# Shaping a nanobody against an Ivy family lysozyme inhibitor

A phenylalanine on one of the target's helices lay where side chains from the nanobody's CDR2 and CDR3 converged, offering them its aromatic ring. The target was an Ivy family c-type lysozyme inhibitor from Methylobacterium. All structures and binding outcomes described here were computed, and none was measured.

Target sequence: MRTLLAALFLAATAGEAVAADVYLFDLLHRPDYKRAYSAMLKSNPALPKWVAAYSRTLNGPSQAAKDISADGETYLLADVCKVHDCMDHKLQVIFSPDGRQAWGRLYENGNISWIGRPSPGLRKAAEQIEF

Starting nanobody (VHH) sequence: EVQLVESGGGLVQPGGSLRLSCVGSGRTISENIMGWYRQAPGQEPEFLARITTSGKIYYADSVKGRFTISRDLAKSTVYLQMDYLKPEDTAVYYCNAMLPGGWSLAWGQGTQVTVSS

Predicted structure:
């Protein structure tokens, strides 16, 4: 007596069933992330124009977002740099797990500053990540 | 080696239309996020439009409703359709690819668009 095993073969090919990378410009088209980014900007009124305008201009290269773990939670780190000035002008934006809060790490000509006040655990985890 | 070549620029009257083309070497168009920027003399480069590898499209607010990015993977080409052109659109237009592993972009050599009566 032959047992028929119906194997459901799911072919995963290029461009199908593969999750696309997520970038800062993607996140800023989601209402909660856009609001979180805007709130982050308001916490520091002296930010560079290329940072303050980004949600409107989308002007600058980005890398794929990645997860960072802190305090038992998973945060999302996205980035952007100033077009034609990327070596000296870089921004990391970290979103809370629900996308409702954001914090920034700004690199300007060798100086690193925080935008907003993350928890000590998140700050420590983020400071291990190179620009 | 990534190579991008723009074409389709020229002189056009205000209110006119142009379609720019960007031909990419090899699998550049399918494997990278492709975009269009412009730069006028004395200005910083300005982002216009982006199409991701999955086909999602983004525009700068300044050109929404007038410019349309598209691509034809079979022809290894990205397009920028520009409608309702204004003198303020006068610039060199560049196609670009966001390369893996870094901040680097690959750029074409540019095509001049001049909007003048």
């Amino acid at each position: 007596m032959r047992t028929l095993l119906a194997a459901l073969f799911l072919a995963a090919t290029a461009g199908e069933a593969v999750a696309a990378d997520v970038y800062l410009f993607d996140l800023l088209h989601r209402p909660d992330y856009k609001r979180a980014y805007s709130a982050m900007l308001k916490s520091n009124p002296a930010l560079p124009k290329w940072v303050a305008a980004y949600s409107r201009t989308l002007n600058g290269p980005s890398q794929a977002a990645k997860d960072i773990s802190a305090d038992g939670e998973t945060y999302l780190l996205a980035d952007v740099c100033k077009v034609h000035d990327c070596m000296d002008h870089k921004l990391q934006v970290i979103f809370s797990p629900d996308g409702r809060q954001a914090w920034g790490r700004l690199y300007e000509n060798g100086n690193i500053s925080w935008i907003g006040r993350p928890s000590p655990g998140l700050r420590k985890a983020a400071e291990q990540i190179e620009f | 080696e990534v190579q991008l070549v723009e074409s389709g620029g020229g002189l056009v009257q205000p209110g006119g239309s142009l379609r720019l083309s960007c031909v990419g070497s090899g699998r550049t168009i399918s494997e990278n996020i492709m975009g269009w920027y412009r730069q006028a003399p004395g200005q910083e480069p300005e982002f216009l439009a982006r199409i991701t590898t999955s086909g999602k499209i983004y525009y700068a607010d300044s050109v929404k409703g007038r410019f349309t990015i598209s691509r034809d993977l079979a022809k290894s080409t990205v397009y920028l359709q520009m409608d309702y052109l204004k003198p303020e659109d006068t610039a060199v237009y560049y196609c670009n690819a966001m390369l893996p592993g870094g901040w680097s972009l690959a750029w074409g050599q540019g095509t001049q668009v001049t909007v003048s009566s």

Residues are numbered sequentially along each chain, without an antibody numbering scheme. The phenylalanine, target F25, formed an aromatic patch with Y23 and was touched by binder R50, Y58 and M98. Farther along the site, binder W103 in CDR3 lay against the target strands carrying D79, C81 and K90. The nanobody's framework also took part, with Y37, P45 and W107 gathered around target V83, and F47 against target L58 and N59.

Each mutant carried one swap and was compared with the reference, meaning the best design up to that point.

## CDR1 and the base of CDR3

I33V, in CDR1, was predicted to bind better than the starting design and became the reference. The isoleucine had rested against target Y23, and valine kept that contact with one carbon fewer. Nearby, binder T52 gained a contact with target F25. The shorter side chain may have let the neighbouring loop settle closer to the aromatic patch, which illustrates why it pays to look beyond the swapped residue.

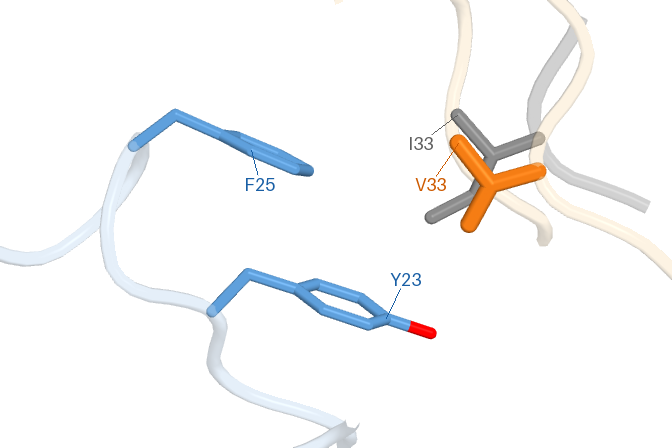
The I33V swap beside target Y23 and F25, with the old side chain in gray, the new one in orange and the target's residues in blue. These views use one predicted model apiece and draw its polar contacts as dashes; only those that persist from model to model count as bonds in the text.

L105V, in CDR3, was also predicted to bind better, so it joined I33V in the reference. Leucine had touched target P61, while valine touched both P61 and C86. Elsewhere, binder S54 gained a hydrogen bond to target D21, binder M98 traded target Y23 for Q63, and binder W103 traded target Q63 for Q92. Binder Y58 stopped packing against target D26. A compact, branched side chain may have seated CDR3 more comfortably, though no single shift could be credited.

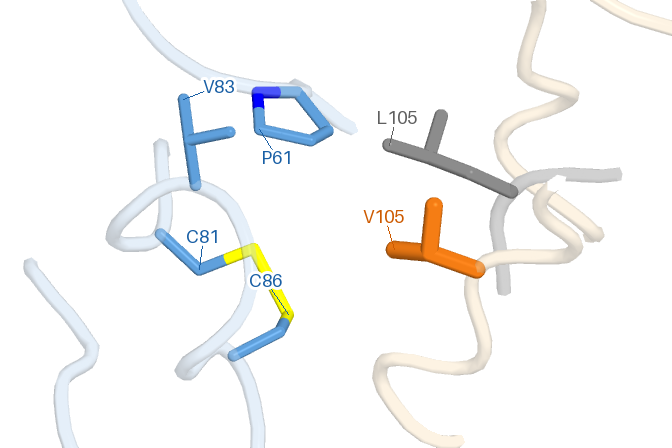
The L105V swap with target P61, C81, V83 and C86.

## The aromatic patch and the target's P61 loop

The T52F mutant, altered in CDR2, was predicted to bind far worse, and threonine stayed. The threonine had lain against target Y23 and F25. Phenylalanine touched both and reached D26 as well, but the hydrogen bond from binder S54 to target D21 disappeared and several CDR3 contacts rearranged. Adding a ring to an aromatic patch can look attractive. Here it probably took more room than was available, and it also brought a nonpolar group up to a carboxylate.

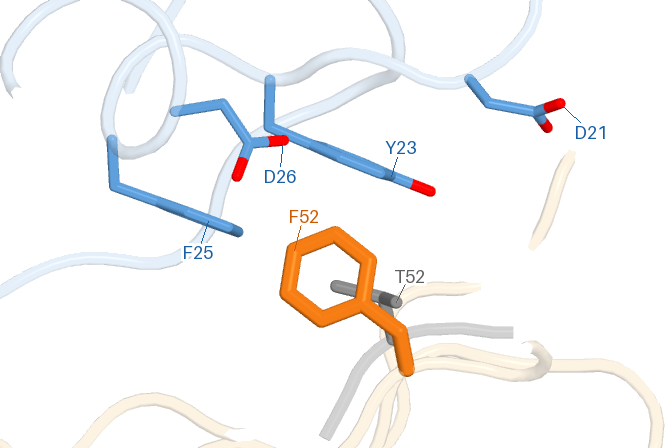
The T52F swap with target D21, Y23, F25 and D26.

With M98D in CDR3, the nanobody was predicted to bind worse, and the swap was dropped. Methionine had stretched along the target loop formed by P61, S62 and Q63. Aspartate still touched P61 and made a hydrogen bond to the backbone of S62, but it no longer reached Q63. Binder W103 also lost target Q92 and F131, and binder V105 lost target C86. Taking a charged group out of water is costly, and the new hydrogen bond probably repaid neither that cost nor the lost packing.

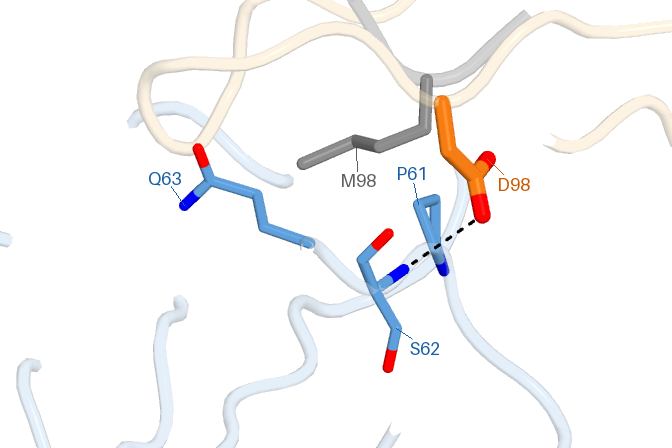
The M98D swap beside target P61, S62 and Q63.

## The tip of CDR3

W103Q was predicted to bind far worse, leaving the reference unchanged. The binder's tryptophan had spread across target D79, C81, C86, K90, Q92 and F131. The glutamine mutant could not be placed reliably on the target, so it offered no trustworthy contacts to compare. Glutamine can donate a hydrogen bond, as tryptophan can, but it lacks the broad indole surface, and that was the likely loss.

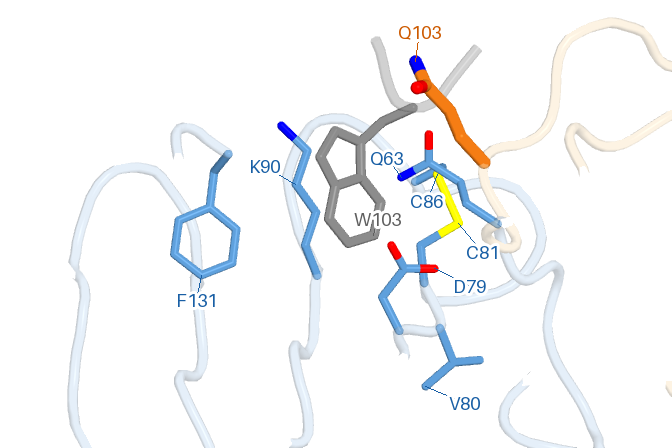
The W103Q mutant laid onto the reference's pose, with target Q63, D79, V80, C81, C86, K90 and F131.

One residue earlier, G102M was predicted to bind worse and was not kept. Glycine had only grazed target Q63 and M87, and methionine did no more than brush Q63. Its neighbour, binder W103, moved off target C86 and Q92 and onto Q63 and V80. The long nonpolar side chain apparently found nothing useful to cover, and it may have disturbed the seating of the tryptophan.

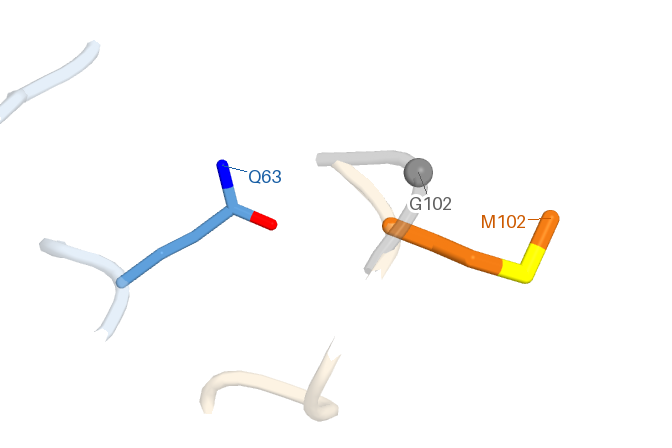
The G102M swap beside target Q63.

W103L gave a mutant predicted to bind far worse, and tryptophan remained. Leucine kept the contacts with target D79, C81 and K90 and picked up Q63 and V80, but it lost C86, Q92 and F131. Hydrophobic character alone therefore seemed insufficient. A small, branched side chain probably could not span the surface covered by the flat indole.

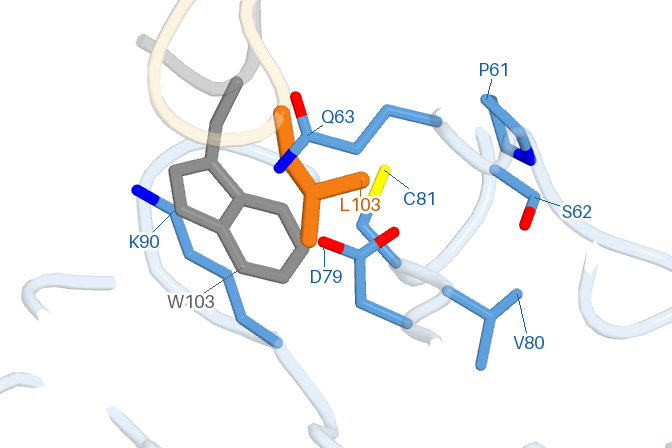
The W103L swap with target P61, S62, Q63, D79, V80, C81 and K90.

The W103R mutant was likewise predicted to bind far worse and was set aside. Arginine reached target F131, touching it and hydrogen bonding to its backbone, while binder G102 gained a backbone hydrogen bond to target Q63. However, the rest of the tryptophan's packing was gone, and the new positive charge sat close to target K90. Lost coverage and charge repulsion plausibly outweighed the added bonds.

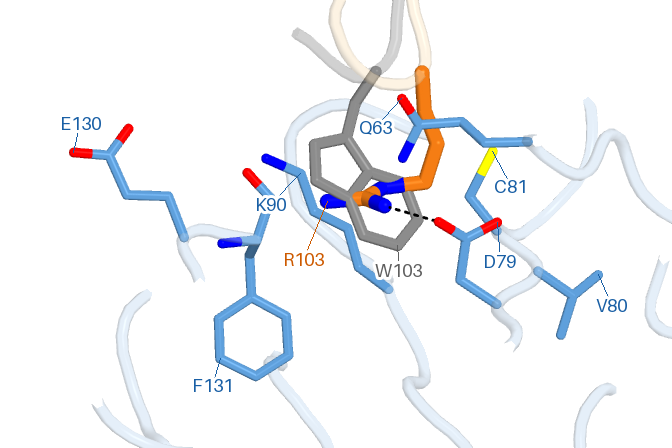
The W103R swap with target Q63, D79, V80, C81, K90, E130 and F131.

## Polar edges around target D26 and Q63

Y58D, in the binder's CDR2, was predicted to bind better and was carried forward with I33V and L105V. Tyrosine had leaned on target F25 and H29 and hydrogen bonded to D26. Aspartate gave up those contacts for a hydrogen bond to H29, and binder K56 now packed against target D26, its salt-bridge partner.

A carboxylate is a good acceptor for a histidine's ring NH, and removing the bulky tyrosine may also have given the lysine better access to D26. Either effect could have contributed. In this case a side chain that touched less of the target was the preferred one.

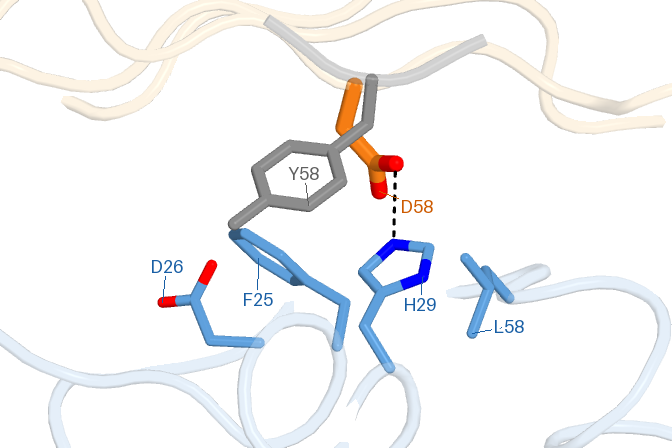
The binder's Y58D swap with target F25, D26, H29 and L58.

Against this new reference, T52H was predicted to bind far worse and was discarded. Histidine preserved the threonine's contacts with target Y23 and F25 and added a hydrogen bond to D26. Meanwhile, binder K56 lost its packing against that aspartate. In CDR3, the backbone hydrogen bond to target Q63 passed from G101 to G102, and W103 left target C86 for Q63 and V80. Since a polar ring and a nonpolar ring both fared badly at position 52, bulk was the likeliest shared problem.

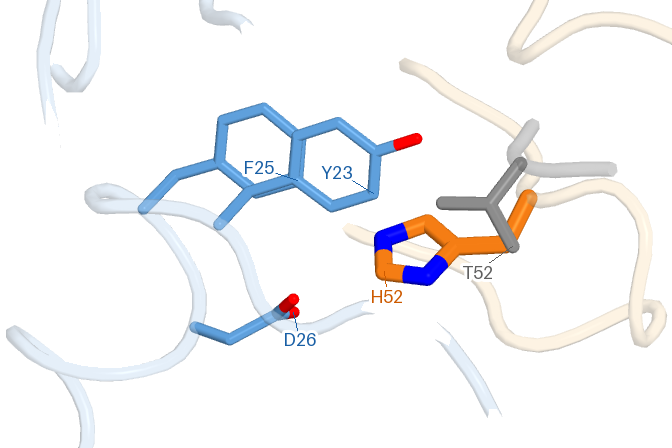
The T52H swap beside target Y23, F25 and D26.

G102N, in CDR3, left predicted binding about the same, so the reference kept its glycine. Asparagine made only glancing contact with target Q63 and M87, just as glycine had. Read together with G102M, this suggested that the position could accept a modest polar side chain more easily than a long nonpolar one, although neither found a real partner.

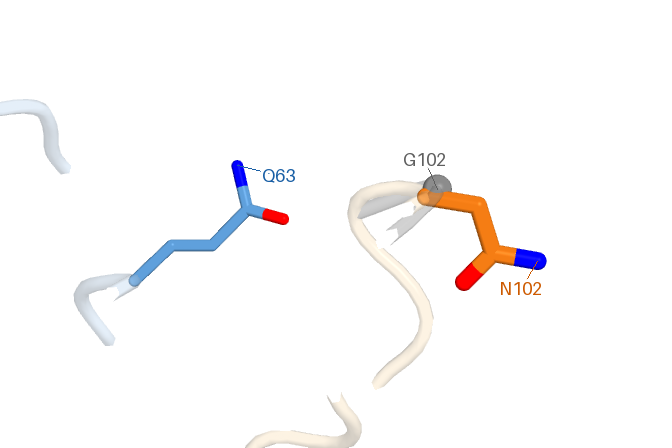
The G102N swap beside target Q63.

## CDR2 and the target backbone at L58 and G60

R50M was predicted to bind far worse, and arginine stayed. The binder's arginine had lain against target F25 while hydrogen bonding to the backbone of target L58 and G60. No dependable arrangement of the complex emerged for the mutant, so any explanation had to rest on what was removed. Methionine resembles the nonpolar stem of arginine, but it has no guanidinium group to donate hydrogen bonds to backbone carbonyls.

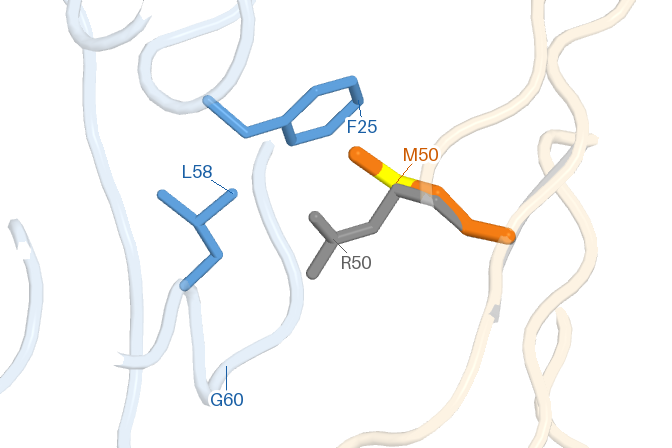
The R50M mutant laid onto the reference's pose, with target F25, L58 and G60.

With R50Y, the nanobody was again predicted to bind far worse, and the reference held. Tyrosine maintained the contact with target F25 but made neither backbone hydrogen bond. Because this mutant retained packing while losing the polar contacts, it pointed more directly to the bonds with target L58 and G60 as the arginine's key contribution.

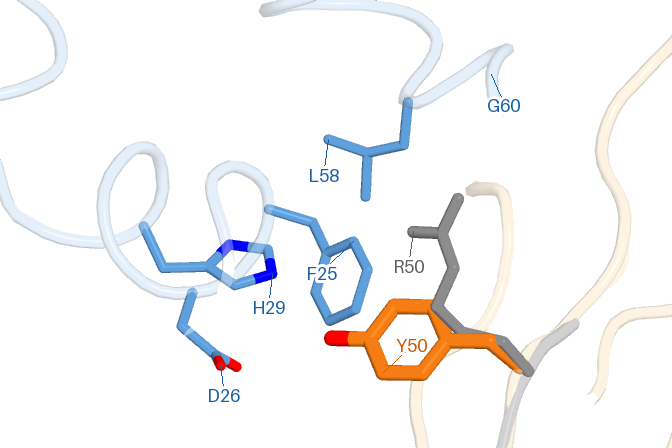
The R50Y swap with target F25, D26, H29, L58 and G60.

R50G, which removed the side chain altogether, was predicted to bind far worse and was rejected too. Its position on the target was too uncertain to interpret. Glycine could supply neither the arginine's packing against target F25 nor its reach to the target backbone, and it may also have made this stretch of the binder more flexible.

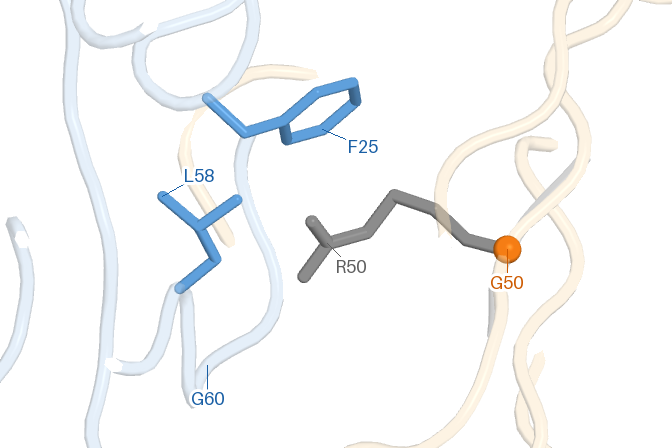
The R50G mutant laid onto the reference's pose, with target F25, L58 and G60.

## CDR3 beside the target's cysteines

The V105Y mutant was predicted to bind far worse, so valine was retained. Valine had nestled against target P61 and C86, whereas tyrosine found no consistent partner on the target. Binder W103 also slipped from target C86 and Q92 toward Q63 and V80. With valine favored over both leucine and tyrosine, the position appeared to have limited room, and extra bulk there may have displaced the tryptophan.

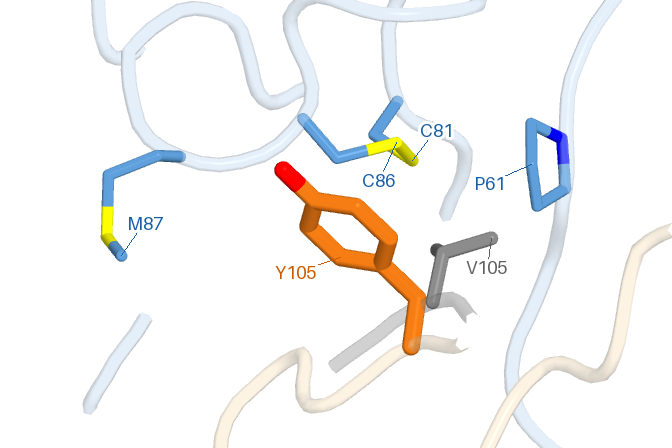
The V105Y swap with target P61, C81, C86 and M87.

W103F was predicted to bind worse and did not replace the reference. Phenylalanine kept target D79, C81, K90 and F131 and added V80, but it lost C86 and Q92. Binder G102 gained a backbone hydrogen bond to target Q63. The penalty was milder than with glutamine, leucine or arginine, suggesting that a flat aromatic face suited this surface but that a single ring covered too little of it.

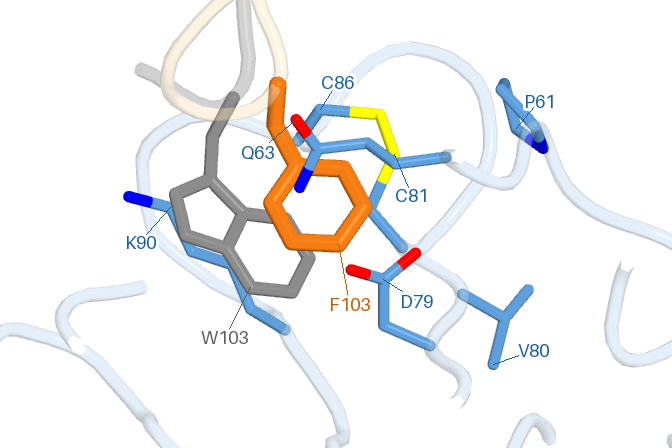
The W103F swap with target P61, Q63, D79, V80, C81, C86 and K90.

W103N produced a mutant predicted to bind far worse, and tryptophan was kept. Asparagine touched target K90 and hydrogen bonded both to it and to the backbone of F131. The backbone of binder G102 again bonded to target Q63. The tryptophan's packing against target D79, C81, C86, Q92 and F131 was lost, however. As with arginine, new hydrogen bonds seemed a poor exchange for broad, close-fitting contact.

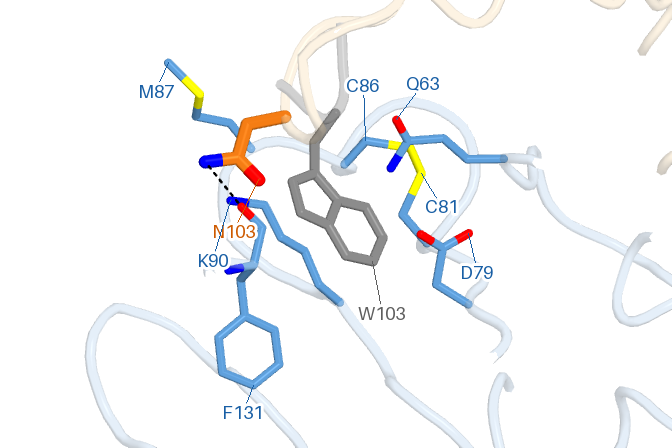
The W103N swap with target Q63, D79, C81, C86, M87, K90 and F131.

## The whole interface

The best design overall was I33V+Y58D+L105V. It was predicted to bind far better than the starting nanobody, and its interface was modelled with confidence.

Final nanobody sequence: EVQLVESGGGLVQPGGSLRLSCVGSGRTISENVMGWYRQAPGQEPEFLARITTSGKIDYADSVKGRFTISRDLAKSTVYLQMDYLKPEDTAVYYCNAMLPGGWSVAWGQGTQVTVSS

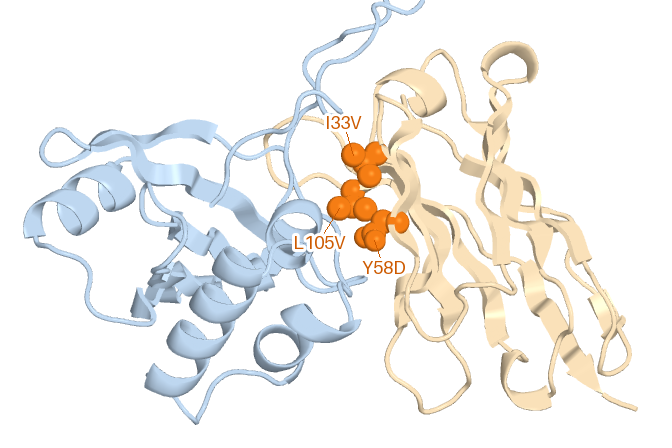
The whole final complex, with the target in pale blue, the binder in pale orange and the side chains changed by I33V+Y58D+L105V as orange spheres.

The predictions favored a binder anchored by W103 and R50. Position 103 needed a large aromatic side chain to span the target from D79 and the cysteines to K90, Q92 and F131. Position 50 needed arginine's combination of packing against target F25 and hydrogen bonding to the backbone of L58 and G60. Binder M98 supported these anchors along the target's P61 loop. The salt bridge from binder K56 to target D26 and the framework contacts around target N59, V83 and H84 were present in both the starting and final designs, although no swap tested them.

Around the anchors, the predictions favored small side chains: valine at binder positions 33 and 105, threonine at 52, aspartate at 58 facing target H29, and glycine or asparagine at 102. They argued against rings at 52 or 105, methionine at 102 and aspartate at 98, and against giving up either anchor, even when the replacement offered new hydrogen bonds.